Scientist: This site on the twitching motility protein PilT, from Alphaproteobacteria, mixes exposed hydrophobic side chains with acidic ones. How does a binder cover the greasy surface while leaving the carboxylates water or polar partners?

The target sequence is MTAPLLDTNILVYAFTDDPRSAVAQALLSEPFILSVQALNEFSNVARRKLGMSWMEIQLAVSDLSALAAAIVPIDKECNSLALDLAARYNFSVFDALMIASALQAGSAQCFSEDMQNGLMVDDRLVILNPFLDLER

The starting minibinder is MSREERLEEIEREMIEVHEEFREFVRENAGEAIEEAREFMGKRIYFLRKLMKALREEDVEAAERYLELMKENFEEFKREVRRIREERRR

Co-folded model of the target and the binder:
């Protein structure tokens, strides 16, 4: 089985004191795949909302990259697939890039808090919200 | 040594450990790294705690989490080498 792709918020929660941090850390302790887009978005949020220095961000991204089973690049083919997905599923562009990345990597699962839990994309990829058990 | 000087030293060591880790992963890329990955499962957690300790200027916590990262990296390196030795046979 190909490892799941992890959406940006999982990376963000791993670096916070939020109750969701434990779930995020558990996902990072198992095989996972990342889109370069998730690293870009993480870097922006880490700087702007988490107050991480550029040195801290570089170290975090370096470690995440080394731990990932694969890092999916974003090229024009990925962009084209993402725009097709956005039109068909009404995703935001950034969500569509995550899903396109997961499809290109051959993942059967994408873990995301903000996308529709349980949505099946192209009969190949299910979107799952790993934080639903924390809703109490 | 002053508390500030200790914190600066810990930060420098953190950077050095990360440089060594990056180099080791790059130089040893392949199946052994993937098989030994479970030994690095706590790395992001330790990094988070170390960064938090440095930000809070908590020297004891910073030293502790830096040591955990170093110990974890040594264990990872040993496991990668063990797997490569087994495959050579």
């Amino acid at each position: 089985m190909t490892a799941p792709l992890l959406d940006t918020n999982i990376l963000v929660y791993a670096f916070t004191d939020d109750p969701r941090s434990a779930v995020a850390q558990a996902l990072l302790s198992e095989p996972f795949i990342l889109s370069v887009q998730a690293l870009n978005e993480f870097s922006n949020v880490a700087r702007r909302k988490l107050g991480m220095s550029w040195m801290e961000i570089q170290l975090a991204v370096s470690d995440l990259s080394a731990l990932a089973a694969a890092i999916v690049p974003i090229d024009k083919e990925c962009n084209s697939l993402a725009l097709d997905l956005a039109a068909r599923y009404n995703f935001s562009v950034f969500d569509a890039l995550m899903i396109a990345s997961a499809l290109q990597a051959g993942s059967a699962q994408c873990f995301s808090e903000d996308m529709q839990n349980g949505l099946m994309v192209d009969d190949r990829l299910v979107i799952l919200n790993p934080f639903l058990d924390l809703e109490r | 040594m002053s508390r500030e000087e200790r914190l600066e030293e810990i930060e420098r060591e953190m950077i050095e450990v990360h440089e060594e880790f990056r180099e080791f992963v790059r130089e040893n890329a392949g199946e052994a790294i993937e098989e030994a990955r479970e030994f690095m499962g706590k790395r992001i957690y330790f990094l988070r705690k170390l960064m938090k300790a440095l930000r809070e200027e908590d020297v004891e916590a910073a030293e502790r989490y830096l040591e955990l990262m170093k110990e974890n990296f040594e264990e990872f390196k040993r496991e990668v080498r063990r797997i490569r030795e087994e495959r050579r046979r």

Colleague: It approaches with two helices, the second making most of the contacts. Every structure and outcome here is an in silico prediction, with binding judged from a model's interface score and never measured. Each design is made from, and compared with, the best so far, the incumbent.

Scientist: What does I15E/R43H/R48K do?

Colleague: It is expected to reduce affinity greatly. On helix 1, E15 still lies against target M55, but puts a charge beside it. On helix 2, H43 replaces a salt bridge to target D63 with a hydrogen bond. K48 trades the bridge to target D17 for a bond to the T16 backbone, and binder K49 takes up D17. No single mutation can be blamed.

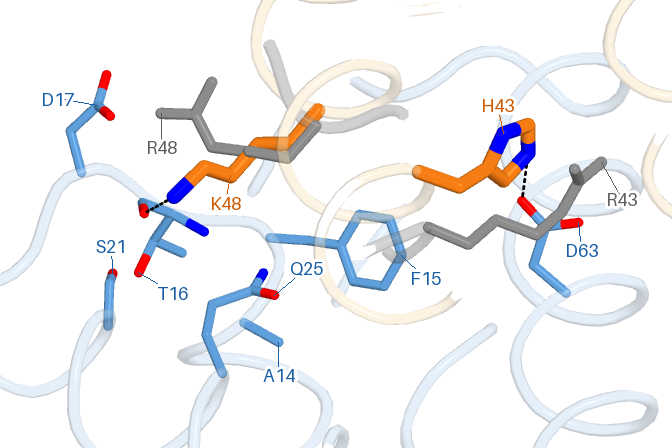
R48K and R43H near target F15, T16, D17 and D63, with old side chains gray, new ones orange and target residues blue. Dashes in these pictures mark polar contacts in a single prediction; the discussion ignores those that don't recur across predictions.

Scientist: And M14H/R37K/M51D?

Colleague: The modelled interface deteriorates sharply, leaving no reliable placement for the binder. In the incumbent, M14 covers target M55 and L59, M51 covers target M52 and E56, and R37 hydrogen-bonds to the target backbone at L28, E30 and L67. Plausibly, lysine cannot reproduce that network and aspartate is repelled by target E56, but the effects are inseparable.

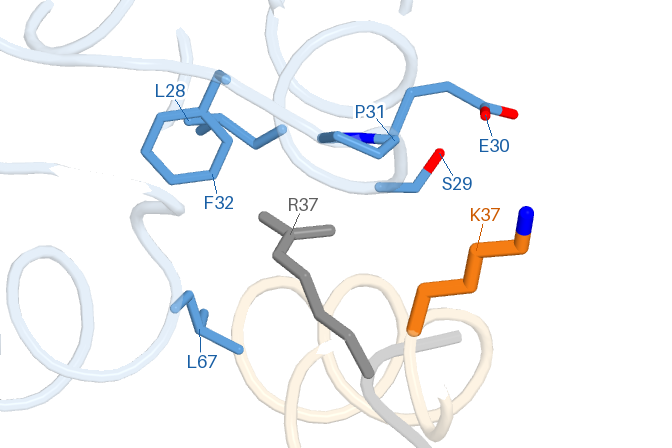
R37K, laid onto the earlier design's pose, near target L28, E30 and L67.

Scientist: What about I44E alone?

Colleague: It is far inferior by the score, and the binding geometry becomes uncertain. I44, in the middle of helix 2, nestles among target F15, L28, L64 and L67, with Q25 and D63 alongside. Glutamate would probably have to shed water to enter this hydrophobic patch, only to meet another acid.

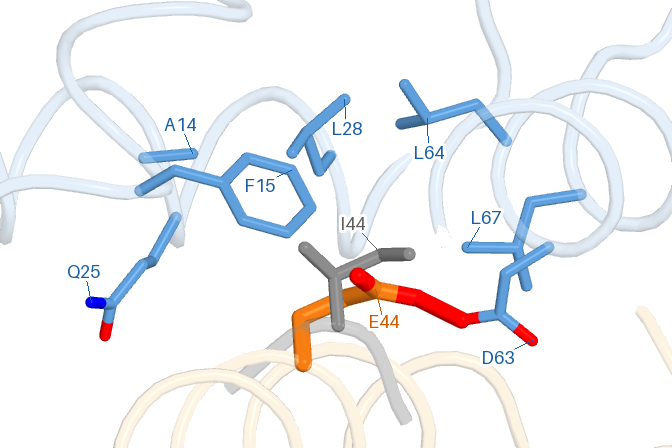
I44E among target F15, L28, D63, L64 and L67.

Scientist: How does V25L/Y45L/L47F fare?

Colleague: The predicted effect is neutral, so the incumbent stays. L25 only grazes target A66, where valine sat snugly, and position 45 loses its backbone hydrogen bond to target Q25. F47 keeps leucine's contacts with target F15 and A60, exchanging D63 for L59, while binder R22 gains a bond to target S62. Gains and losses may cancel.

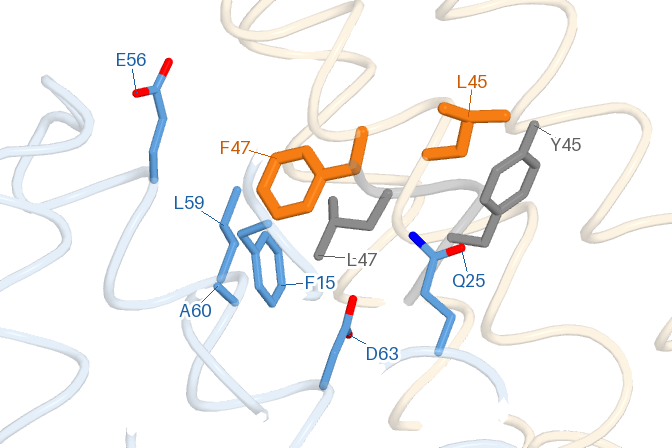
L47F and Y45L with target F15, Q25, L59 and A60.

Scientist: What happens with M40Y/L47I/R55S?

Colleague: It underperforms badly in silico, with no dependable bound arrangement. All three sit on helix 2, where M40 rests on target L67, L47 meets target F15, A60 and D63, and R55 brushes target M52 and E56. Without new contacts to inspect, the cause is unclear.

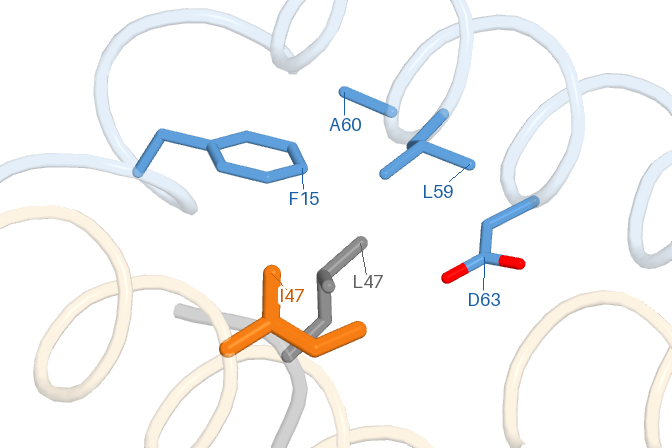
L47I, from the triple mutant, near target F15, L59, A60 and D63.

Scientist: And L47I by itself?

Colleague: The predicted effect is strongly negative. Isoleucine loses target F15 and A60 and scarcely reaches D63. It has leucine's atoms but branches closer to the backbone, so shape seems to be the issue: leucine and phenylalanine both reach target F15. This mutation could suffice to explain the preceding result.

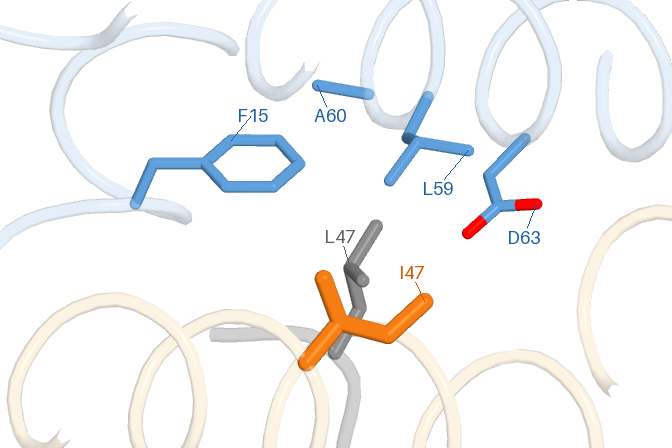
L47I alone, beside target F15, L59, A60 and D63.

Scientist: What comes of I15L/Y45F/M51S?

Colleague: A large deterioration of the modelled interface. L15 retains target M55 and adds L59, but F45 loses the backbone bond to target Q25. S51 gives up target M52 and hardly meets E56. Removing methionine's long nonpolar chain is a plausible cost, though this design does not isolate it.

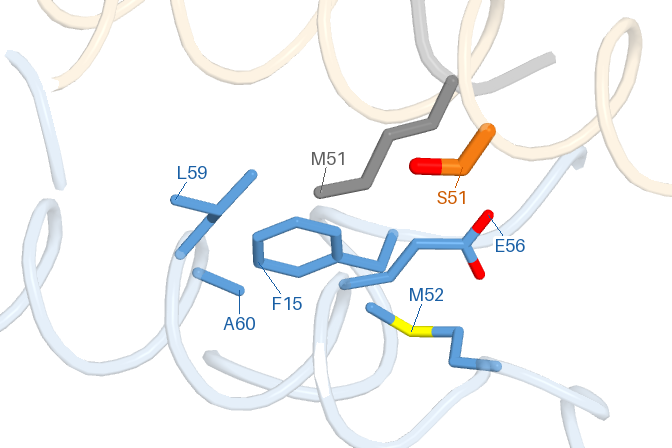
M51S facing target M52 and E56.

Scientist: How about R48I?

Colleague: Affinity is expected to fall steeply. Isoleucine keeps target F15 but loses T16 and the D17 salt bridge, which passes to binder K49. Binder I44 also parts from target L64, and binder L47 from target F15. A short, branched side chain may unsettle the neighbouring packing, so lost charge need not be the explanation.

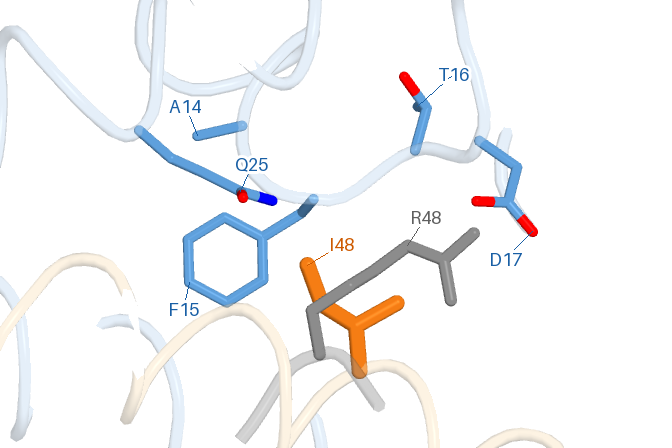
R48I beside target F15, T16 and D17.

Scientist: What does H18F do on helix 1?

Colleague: It is much inferior by the score. Phenylalanine lies against target L59 and D63 but cannot make histidine's hydrogen bond to that carboxylate. Binder E11 and M14 both lose target M55, suggesting that the larger ring shifts the helix.

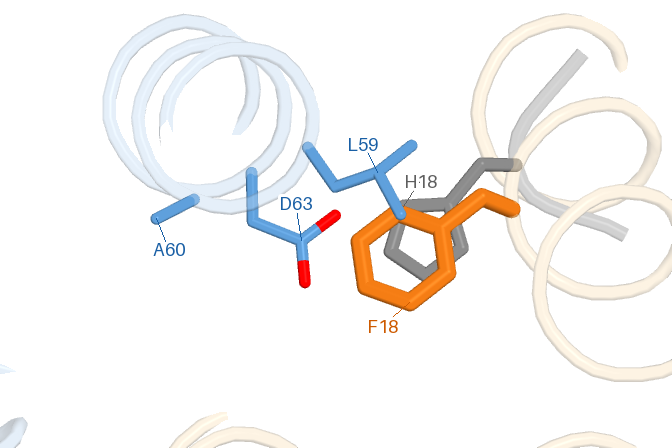
H18F next to target L59, A60 and D63.

Scientist: And R55K on helix 2?

Colleague: It underperforms in silico. Arginine skims target M52 and E56, whereas lysine makes no lasting contact. The charge is the same, so arginine's reach may matter, though such faint contacts are thin evidence.

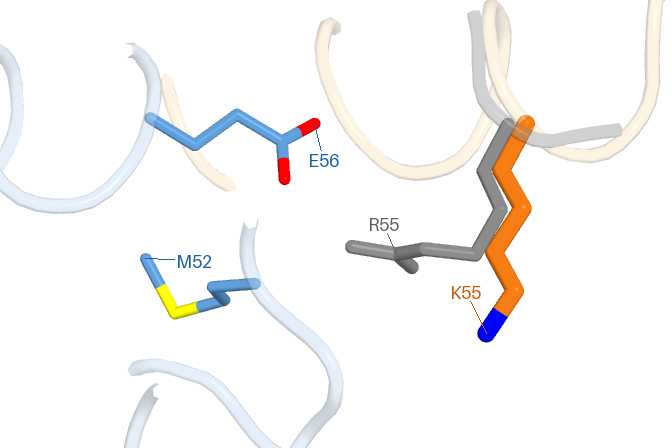
R55K near target M52 and E56.

Scientist: What follows from R43Q?

Colleague: The modelled interface deteriorates severely, and the binder's position can no longer be trusted. R43 lies against target D63 and forms a salt bridge with it, which neutral glutamine cannot do. The starting design appears to lean on that interaction, and a flexible amide seems a poor substitute.

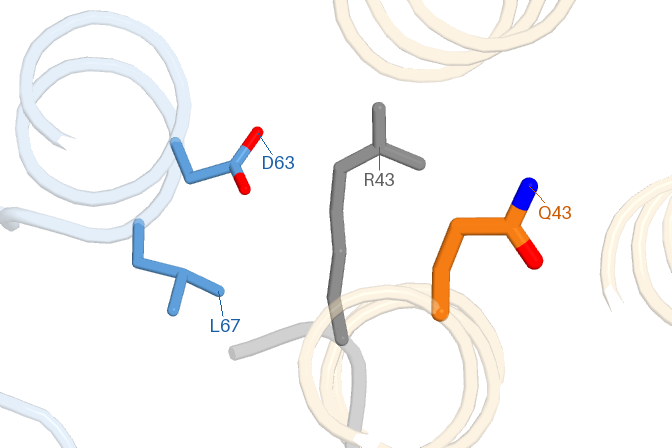
R43Q with target D63 and L67.

Scientist: How does H18S/G41A/R48K compare?

Colleague: It is superior by the score and becomes the incumbent, so all three mutations carry forward. Glycine 41 on helix 2 hardly meets target S29, while alanine settles against it and makes a backbone hydrogen bond to target Q25. Alanine also generally stabilizes helices. K48 keeps target F15 and D17 and bonds to the T16 backbone, and binder K49 adds a bridge to target D17. S18 loses the bond to target D63 and most contact with L59. G41A is an appealing explanation, but the credit belongs to the set.

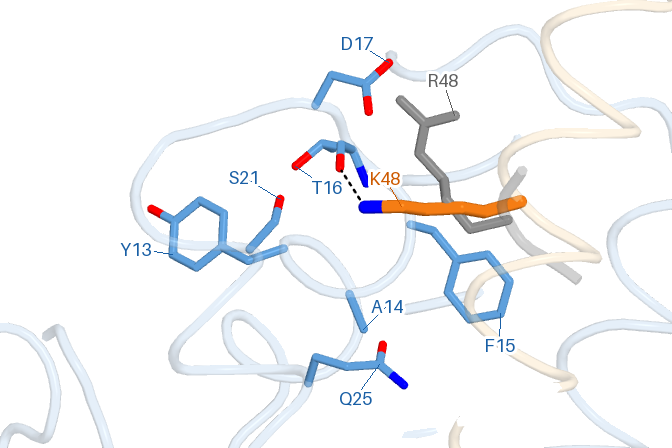
R48K beside target F15, T16, D17 and Q25.

Scientist: On that background, what does R37E do?

Colleague: It is expected to reduce affinity. R37 donates hydrogen bonds to the target backbone at L28, S29, E30 and L67. E37 still touches target P31 and L67 but makes none of those bonds. Backbone carbonyls need a donor, which glutamate lacks, and that probably accounts for the loss.

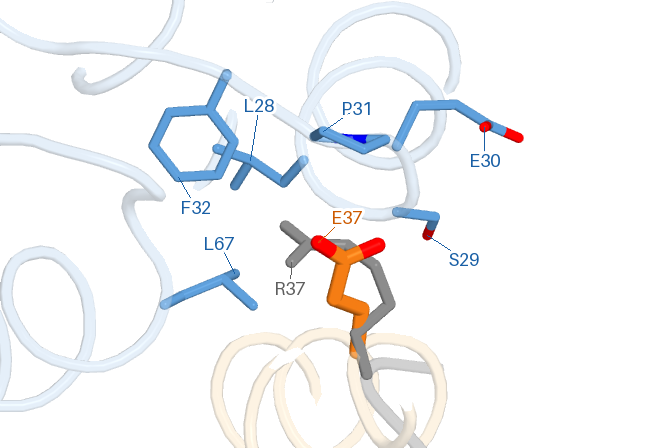
R37E near target L28, S29, E30, P31 and L67.

Scientist: And R43H?

Colleague: The predicted effect is positive, and H43 joins the incumbent. Histidine stays against target D63, with a hydrogen bond replacing the salt bridge. Binder S18 now bonds to D63 too, binder R22 moves against it, and binder F21 meets target L67. The compact ring may let helix 1 approach. R43H and R48K both appear in the very first variant, which scores poorly, so the accompanying mutations evidently matter.

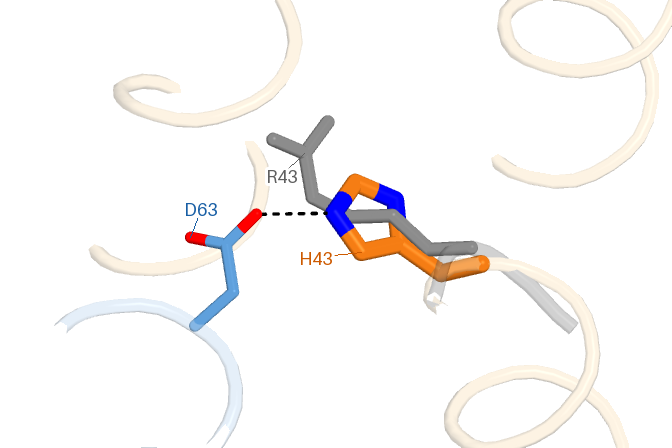
R43H against target D63.

Scientist: What about K48E?

Colleague: It is about level by the score, and K48 stays. Glutamate keeps target F15 but loses the T16 bond and the D17 bridge, placing like charges close together. The contacts do not explain this tolerance. Perhaps an unbranched stem against target F15 matters more than charge while binder K49 serves D17.

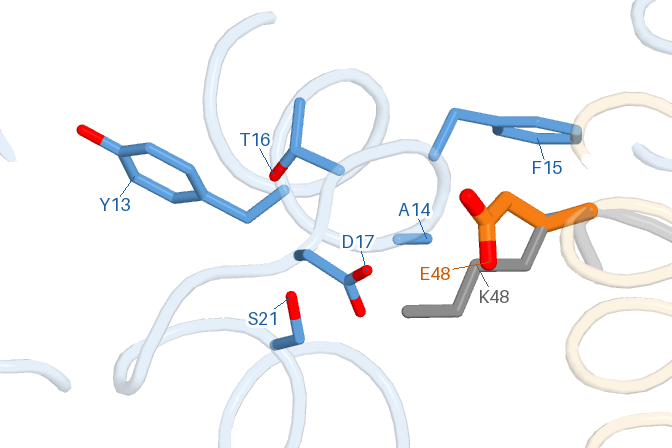
K48E near target F15, T16 and D17.

Scientist: And K49R?

Colleague: Predicted affinity is essentially unchanged, so the incumbent stands. Either side chain forms a salt bridge from helix 2 to target D17, and binder K52 loses its contact with that residue at no evident cost.

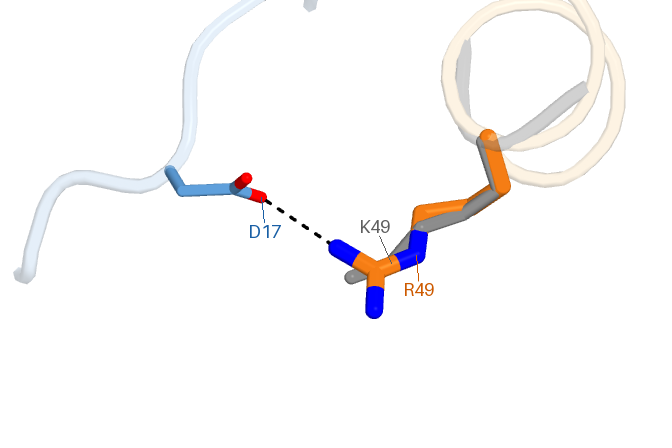
K49R beside target D17.

Scientist: Which design comes out best overall?

Colleague: The one carrying H18S/G41A/R43H/R48K. It far outperforms the start in silico, and its interface is confidently predicted.

Its sequence is MSREERLEEIEREMIEVSEEFREFVRENAGEAIEEAREFMAKHIYFLKKLMKALREEDVEAAERYLELMKENFEEFKREVRRIREERRR

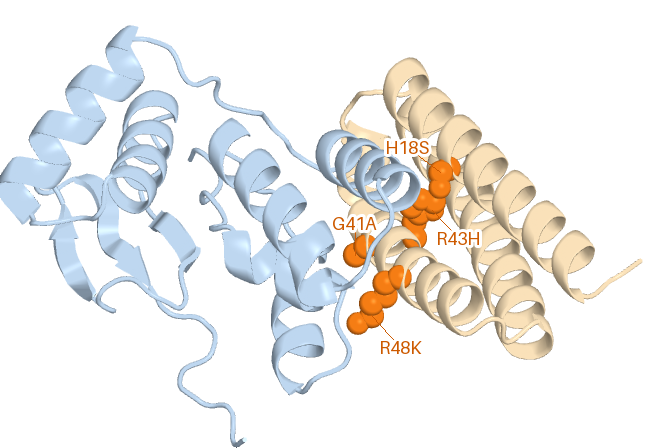
The final complex, with the target pale blue, the binder pale orange and side chains that differ from the start as orange spheres.

Scientist: So what does this target want from a binder?

Colleague: The predictions favor a hydrophobic centre on helix 2. I44 fills the patch of target F15, L28, L64 and L67, and position 47 needs to reach target F15, as leucine does and phenylalanine apparently can. Binder M14, I15, M40 and M51 extend the nonpolar cover, and A41 fits against target L28 and S29, though none is tested alone.

Around that centre, they favor hydrogen-bond donors: arginine at 37 for the target backbone, and histidine at 43 for target D63, supported by binder S18 and R22. Arginine is preferred at 55, where it ultimately bridges to target E56. Position 48 accepts long side chains unbranched near the backbone, even an acidic one in the final background, and 49 takes lysine or arginine.

They disfavor glutamate at 44 or 37, isoleucine at 47 or 48, phenylalanine at 18 and glutamine at 43. Shape and well-placed donors appear to be better guides here than simply pairing each target acid with a positive charge.